Researcher: The target is the bacterial addiction module toxin RelE: MRELLVSTLFKKDMKRAAKRGKDPAKLDRIINKIVAKEPLEFRHRPHRLSGDWTPCWECHIEPDWLLIWDEDEESVTLVRTGTHSDLFD

The starting nanobody is: DVQLVESGGGLVQPGGSLRLSCAASGRTFSIYSMGWFRQAPGKEREFIGAIRLESGLRYYAVSEKGRFTISRDNSKNTLYLQMNSLRPEDTAVYYCAARTSPSPFLLILGYAYWGQGTLVTVSS

In silico complex, binder last:
């Protein structure tokens, strides 16, 4: 079983998501699949990011609620979560 | 209705190792996750890592990657923290904590029960 690592920025992002009323169970389900190397459902549209975000992955928890993570054989690192505006503007 | 007691703290030299224990008692069937935190003098309490009891998923602050390992003995309701390659900056009071309800914040929030702490001093 791979380990989960949490960045300092992710902790801040989660506090903001909670203030906005986001449902953490949706995020938890996606994280469990990523850690288990199970495929995500199509609606989450997982894909690689480029540029400054390389080699991170991104998916959509909801249409405007994103999860950014990095992974290797031993661990999954939760990097950021939030809206497109939060993360890219 | 959950009690946590840490043990195993003490004085250790730099580069040394130490294993902390946390014994849980009371309504232990209600525990969803257990974790370790620490607080150095003059600093805020910081998260080290935790384990979800149902799945066994372990999660750590990135800063502690590779030096600290969390494990659990289900038969004794005991959580462990194995600390290796200790440094003077690891000197702190180490706290065990438990969460008894599903947390809306998966990772490091919602810990309602705390032990009294065990002191770890890393010094030559």
């Amino acid at each position: 079983m791979r380990e989960l690592l949490v960045s300092t920025l992710f902790k801040k992002d989660m506090k903001r998501a909670a203030k906005r009323g986001k449902d953490p169970a949706k995020l938890d389900r996606i994280i469990n699949k990523i850690v288990a190397k199970e495929p995500l459902e199509f609606r989450h549209r997982p894909h690689r990011l480029s540029g400054d975000w390389t080699p991170c992955w991104e998916c959509h928890i909801e249409p405007d609620w994103l999860l950014i993570w990095d992974e290797d054989e031993e661990s999954v690192t939760l990097v950021r979560t939030g809206t497109h505006s939060d993360l890219f503007d | 209705d959950v009690q946590l007691v840490e043990s195993g703290g003490g004085l250790v030299q730099p580069g040394g190792s130490l294993r902390l224990s946390c014994a849980a008692s009371g309504r232990t069937f209600s525990i969803y996750s257990m974790g370790w935190f620490r607080q150095a003098p003059g600093k805020e309490r910081e998260f080290i890592g935790a384990i979800r009891l149902e799945s066994g998923l372990r999660y750590y602050a990135v800063s502690e990657k590779g030096r600290f390992t969390i494990s659990r003995d289900n038969s004794k309701n005991t959580l462990y923290l194995q600390m290796n390659s200790l440094r003077p900056e690891d000197t702190a009071v180490y706290y065990c904590a438990a969460r008894t309800s599903p947390s809306p914040f998966l990772l490091i929030l919602g810990y309602a029960y705390w032990g009294q702490g065990t002191l770890v001093t890393v010094s030559s």

Modeller: All structures and effects on binding here are computed, reflecting how a prediction model judges the interface rather than any measurement.

Researcher: What does S103G, in the binder's CDR3, do?

Modeller: Predicted binding is about the same. Ser103 only grazes target Pro24, and glycine grazes target Pro24 and Asp28, so the hydroxyl seems to contribute little in this pose. The starting nanobody remains the working design.

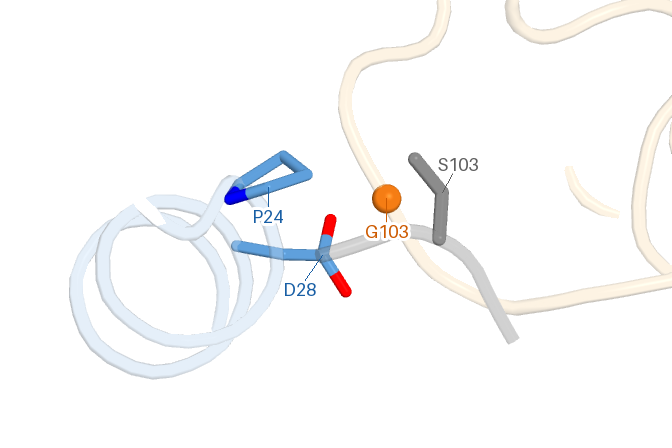
S103G near target Pro24 and Asp28, with the old binder laid onto the new pose, the old side chain gray, the new residue orange and target residues blue. These views use one predicted model apiece and draw its polar contacts as dashes; the description keeps to bonds found in a majority of the models.

Researcher: And L57W+L106H, in CDR2 and CDR3?

Modeller: That candidate is a poorer predicted binder. Binder Leu57 rests against target Met1 and Leu4, and binder Leu106 against target Leu27. The mutant cannot be placed reliably, so added bulk at 57 and polarity at 106 are only possible causes.

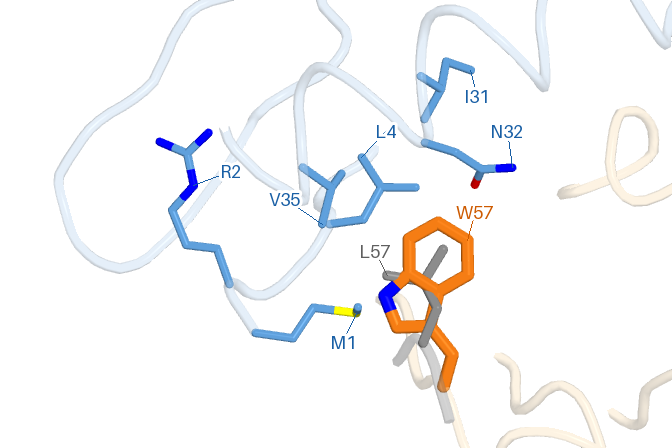
L57W among target Met1, Leu4, Ile31 and Val35.

Researcher: What about R52H, in CDR2?

Modeller: It is neither a better nor a poorer predicted binder, and is not kept. Arg52 forms a salt bridge with target Asp28, while histidine finds no lasting partner, which suggests the bridge is dispensable here.

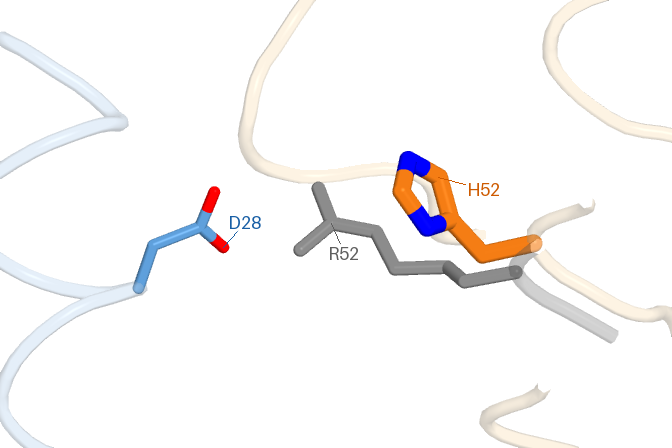
R52H beside target Asp28.

Researcher: How does R58H+Y59W+F105W fare?

Modeller: It gives a poorer predicted binder. In the binder's CDR2, Arg58 makes a salt bridge to target Glu3 and a backbone hydrogen bond to target Leu4, which binder Tyr59 also touches. Phe105 in CDR3 meets target Ala18. The candidate has no trustworthy pose, and no single mutation can be blamed from this result.

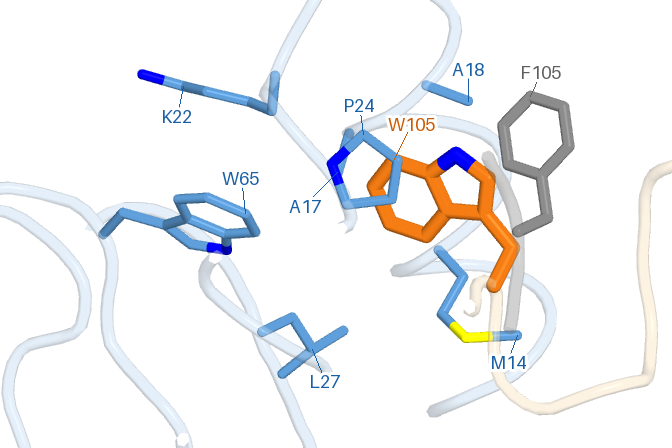
F105W among target Met14, Ala18, Pro24 and Leu27.

Researcher: And R58H alone?

Modeller: This too is a poorer predicted binder, again with an uncertain pose. Histidine is shorter than arginine and mostly uncharged, so it probably cannot maintain the salt bridge to target Glu3, which may steady the neighbouring backbone pairing.

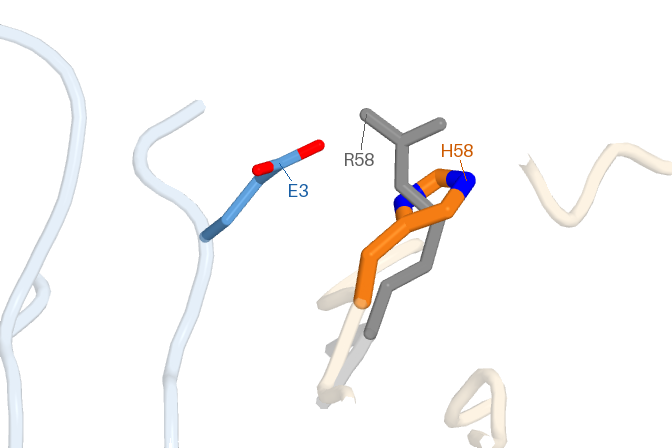
R58H beside target Glu3.

Researcher: What happens with L57M+R58W+L109A?

Modeller: The result is a poorer predicted binder. Tryptophan removes the charge facing target Glu3, alanine shortens the CDR3 side chain lying against target Lys15, and methionine replaces the leucine beside target Met1 and Leu4. No dependable pose emerges, though losing binder Arg58 could be enough.

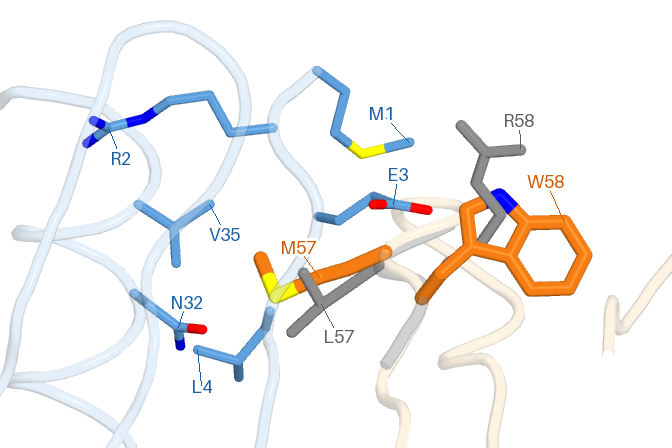
L57M+R58W near target Met1, Glu3, Leu4 and Val35.

Researcher: What about R99S+P104I, both in CDR3?

Modeller: This is a far better predicted binder and becomes the working design. Pro104 sat against target Pro24, whereas Ile104 lies against target Ile31 and hydrogen-bonds through its backbone to target Asp28. Binder Ser103 and the backbone of binder Phe105 also bond to that aspartate, while binder Arg52 loses its bridge.

Proline lacks a backbone NH, so replacing it plausibly helps the loop surround the carboxylate. Position 99 has no steady contact before or after, but its share of the gain cannot be separated.

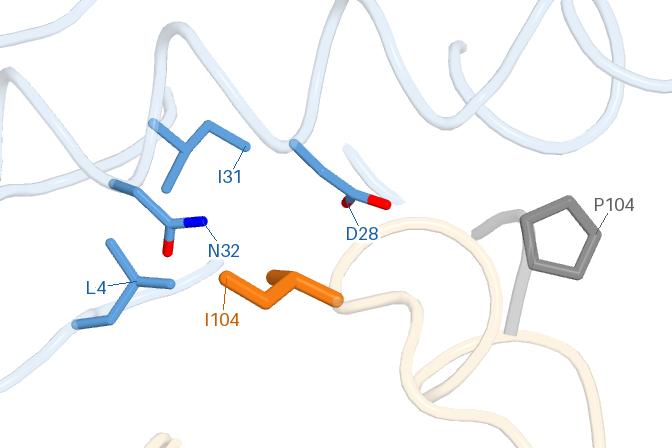
P104I near target Leu4, Asp28, Ile31 and Asn32, with the old binder laid onto the new pose.

Researcher: From there, what does R58K+I104K+L109W do?

Modeller: It makes a much poorer predicted binder. Lys58 keeps the backbone bond to target Leu4 but loses the bridge to target Glu3. Lys104 gives up target Asp28 and Ile31, and its loop neighbours lose their hydrogen bonds to the aspartate. Trp109 touches target Ala18 instead of Met14 and Lys15. Any of these could contribute.

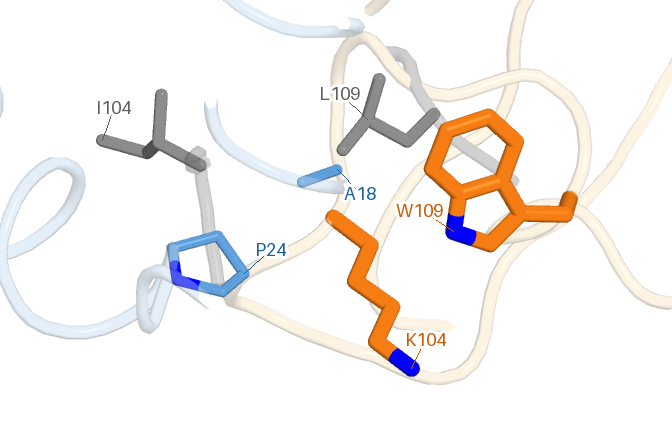
I104K+L109W near target Ala18 and Pro24, with the old binder laid onto the new pose.

Researcher: And Y32N, in the binder's CDR1?

Modeller: A far better predicted binder results, and it is the new working design. Neither tyrosine nor asparagine steadily touches the target, so the effect seems indirect. Binder Arg52 regains its bridge to target Asp28 and hydrogen-bonds to target Asn32, and binder Leu57 reaches target Val35. Some CDR3 contacts disappear, however, and the contacts do not clearly explain so large a gain.

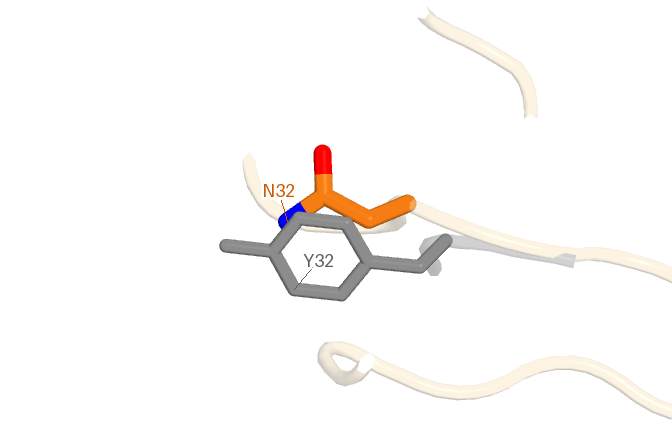
Y32N, with no target residue close enough to be drawn.

Researcher: How about R58K+S103K?

Modeller: That is a far poorer predicted binder. Lys58 again misses target Glu3 while keeping its backbone bond, suggesting that charge alone cannot replace arginine's reach and forked tip. Lys103 trades serine's hydrogen bond to target Asp28 for contact with target Pro24. Either loss could matter.

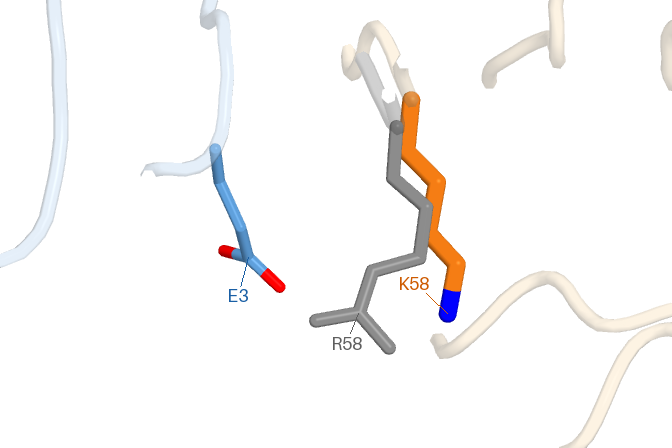
R58K beside target Glu3.

Researcher: What comes of G56R+S103R+I104L?

Modeller: The candidate is a much poorer predicted binder, and its pose shifts. Gly56 in CDR2 brushed target Met1, but arginine there holds nothing. Arg103 leaves target Asp28 for Pro24, and Leu104 loses isoleucine's contacts with target Met14, Ile31 and Asp28. Binder Arg58 also loses its salt bridge, so the disruption extends beyond the mutated residues.

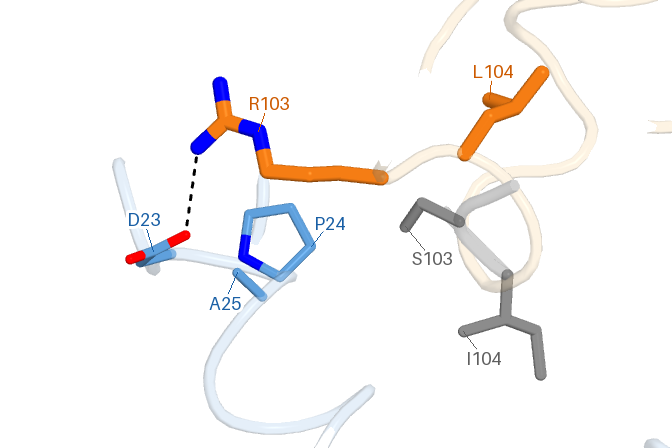
S103R+I104L near target Asp23, Pro24 and Ala25, with the old binder laid onto the new pose.

Researcher: And R52Y?

Modeller: It yields a far poorer predicted binder. Tyrosine keeps neither arginine's bridge to target Asp28 nor its hydrogen bond to target Asn32. Hydrophobic contacts rearrange too: binder Leu57, Ile104 and Leu107 release target Val35, Met14 and Val6, respectively, although other contacts form.

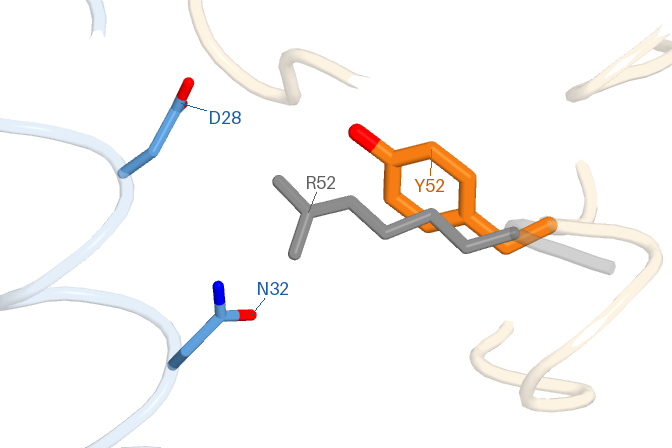
R52Y beside target Asp28 and Asn32.

Researcher: What about I31L+R52L, in CDR1 and CDR2?

Modeller: Predicted binding is essentially unchanged, so the working design stays. Binder position 31 has no steady contact either way. Leu52 loses the same polar contacts as tyrosine, so their loss alone is unlikely to explain R52Y. Unless I31L compensates, the bulky ring may be what the site tolerates badly.

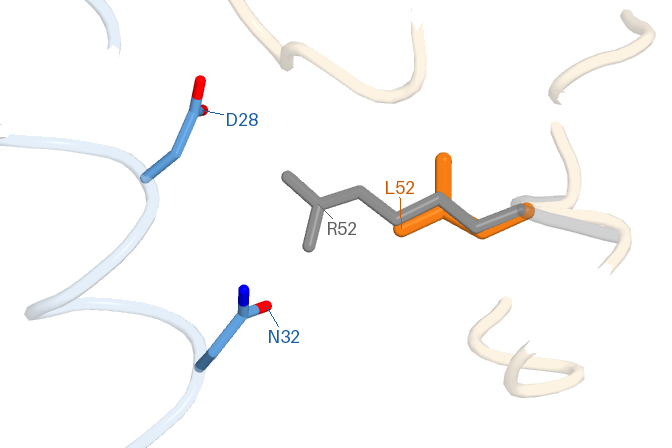
R52L beside target Asp28 and Asn32.

Researcher: What does S103G do in the current working design?

Modeller: Now it gives a poorer predicted binder. Ser103 here hydrogen-bonds to target Asp28, which glycine only skims, and binder Phe105 also loses target Met14 and Ala18. The same mutation was neutral at the start, probably because the serine had no such bond to lose.

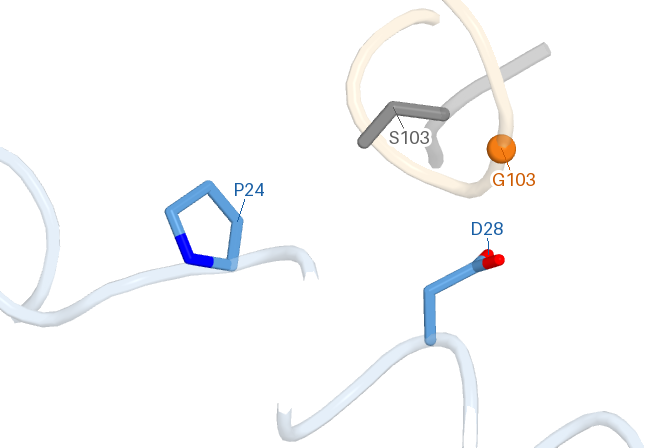
S103G near target Pro24 and Asp28.

Researcher: How does L57H+F105I turn out?

Modeller: It is a much poorer predicted binder. His57 keeps target Met1 but loses Val35, while Ile105 keeps target Met14, Pro24 and Leu27 but loses Ala18. A more polar residue at 57 and a smaller one at 105 may cover these hydrophobic surfaces less well, though their effects are not separated.

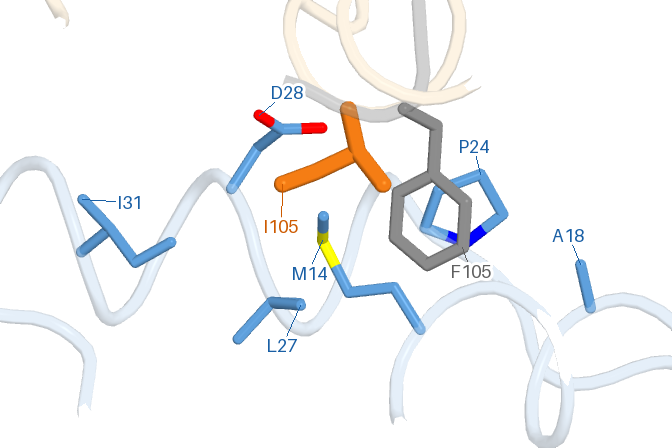
F105I among target Met14, Ala18, Pro24 and Leu27.

Researcher: And R52N+L106S+Y111Q, in CDR2 and CDR3?

Modeller: This candidate is a better predicted binder and takes over as the working design. Asn52 gives up target Asp28 and Asn32, while binder positions 106 and 111 have no steady contact before or after. Binder Phe47, in the framework, now meets target Val6 and Lys11, and binder Tyr59 reaches that valine too, though binder Ile104 loses target Met14 and Asp28. The nanobody may seat more snugly, but no one mutation can take the credit.

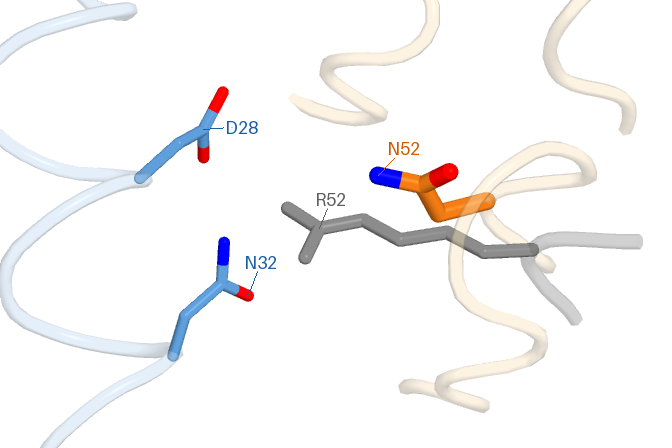
R52N beside target Asp28 and Asn32.

Researcher: What does I108D, in CDR3, do?

Modeller: It makes a poorer predicted binder. Ile108 lies against target Lys11, and aspartate keeps that contact and adds a salt bridge. However, binder Ser103 loses its bond to target Asp28 and binder Leu109 leaves target Ala18, even as binder Ile104 gains contacts. The bridge may not repay the cost of stripping water from a carboxylate and rearranging the loop.

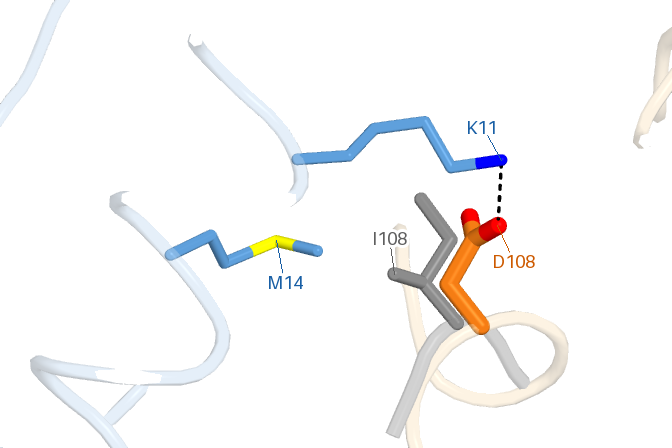
I108D near target Lys11 and Met14.

Researcher: And G56K+L57G+L109F?

Modeller: That gives a far poorer predicted binder. Lys56 finds no steady partner, and Gly57 merely brushes target Met1, where leucine covered target Met1, Leu4 and Val35. Phe109 meets target Met14 instead of Lys15 and Ala18. Binder Arg58 and Ser103 also lose their hydrogen bonds to target Leu4 and Asp28, suggesting that both loops are unsettled.

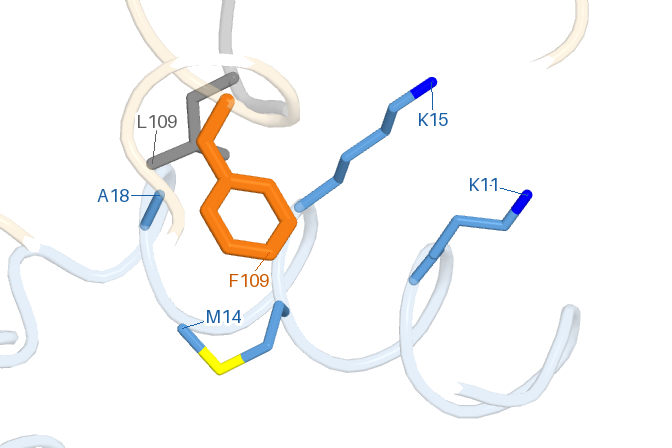
L109F among target Lys11, Met14, Lys15 and Ala18.

Researcher: Which design is best overall?

Modeller: The working design carrying Y32N+R52N+R99S+P104I+L106S+Y111Q, a far better predicted binder than the start, with a confidently modelled interface. Its sequence is: DVQLVESGGGLVQPGGSLRLSCAASGRTFSINSMGWFRQAPGKEREFIGAINLESGLRYYAVSEKGRFTISRDNSKNTLYLQMNSLRPEDTAVYYCAASTSPSIFSLILGQAYWGQGTLVTVSS

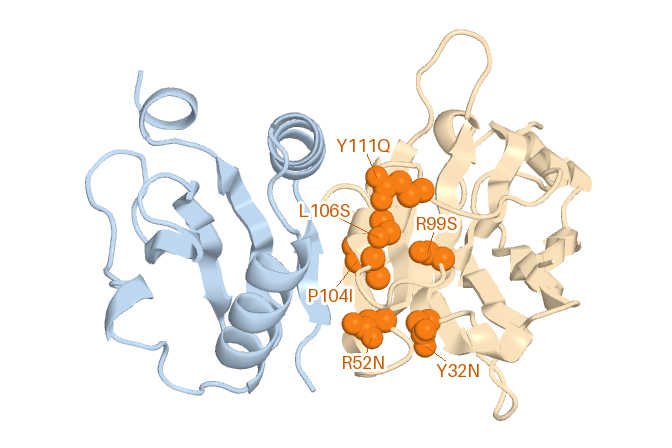
The whole final complex, with the target pale blue, the binder pale orange and side chains that differ from the start as orange spheres.

Researcher: What does this target want from a binder?

Modeller: The predictions favor backbone pairing along the target's first strand, with binder Arg58, Tyr60 and Val62 bonding to target Leu4 and Val6. They favor arginine at 58 to reach target Glu3, leucine at 57 to cover target Met1, Leu4 and Val35, and the binder's aromatic Phe47 and Tyr59 against target Val6.

On the helices, they favor a small hydrogen-bond donor, binder Ser103, facing target Asp28, and the ring of binder Phe105 among target Phe10, Met14, Leu27 and Ile31. The binder's aliphatic Ile108 and Leu109 suit target Lys11, Lys15 and Ala18, probably because lysine has a long hydrocarbon stem. Asparagine at binder position 32 is favored, and isoleucine at 104 arrives with a large gain, although neither holds a steady contact in the final model.

The predictions disfavor histidine at binder position 58, tyrosine at 52, aspartate at 108 and glycine at 103 once the serine's bond has formed. Every combination replacing binder Leu57, Arg58, Phe105 or Leu109, or placing a long positive side chain at 103 or 104, is also a poorer predicted binder. Salt bridges need judging individually: the one to target Glu3 appears worth keeping, the one to target Asp28 dispensable, and the one to target Lys11 no improvement on hydrophobic contact.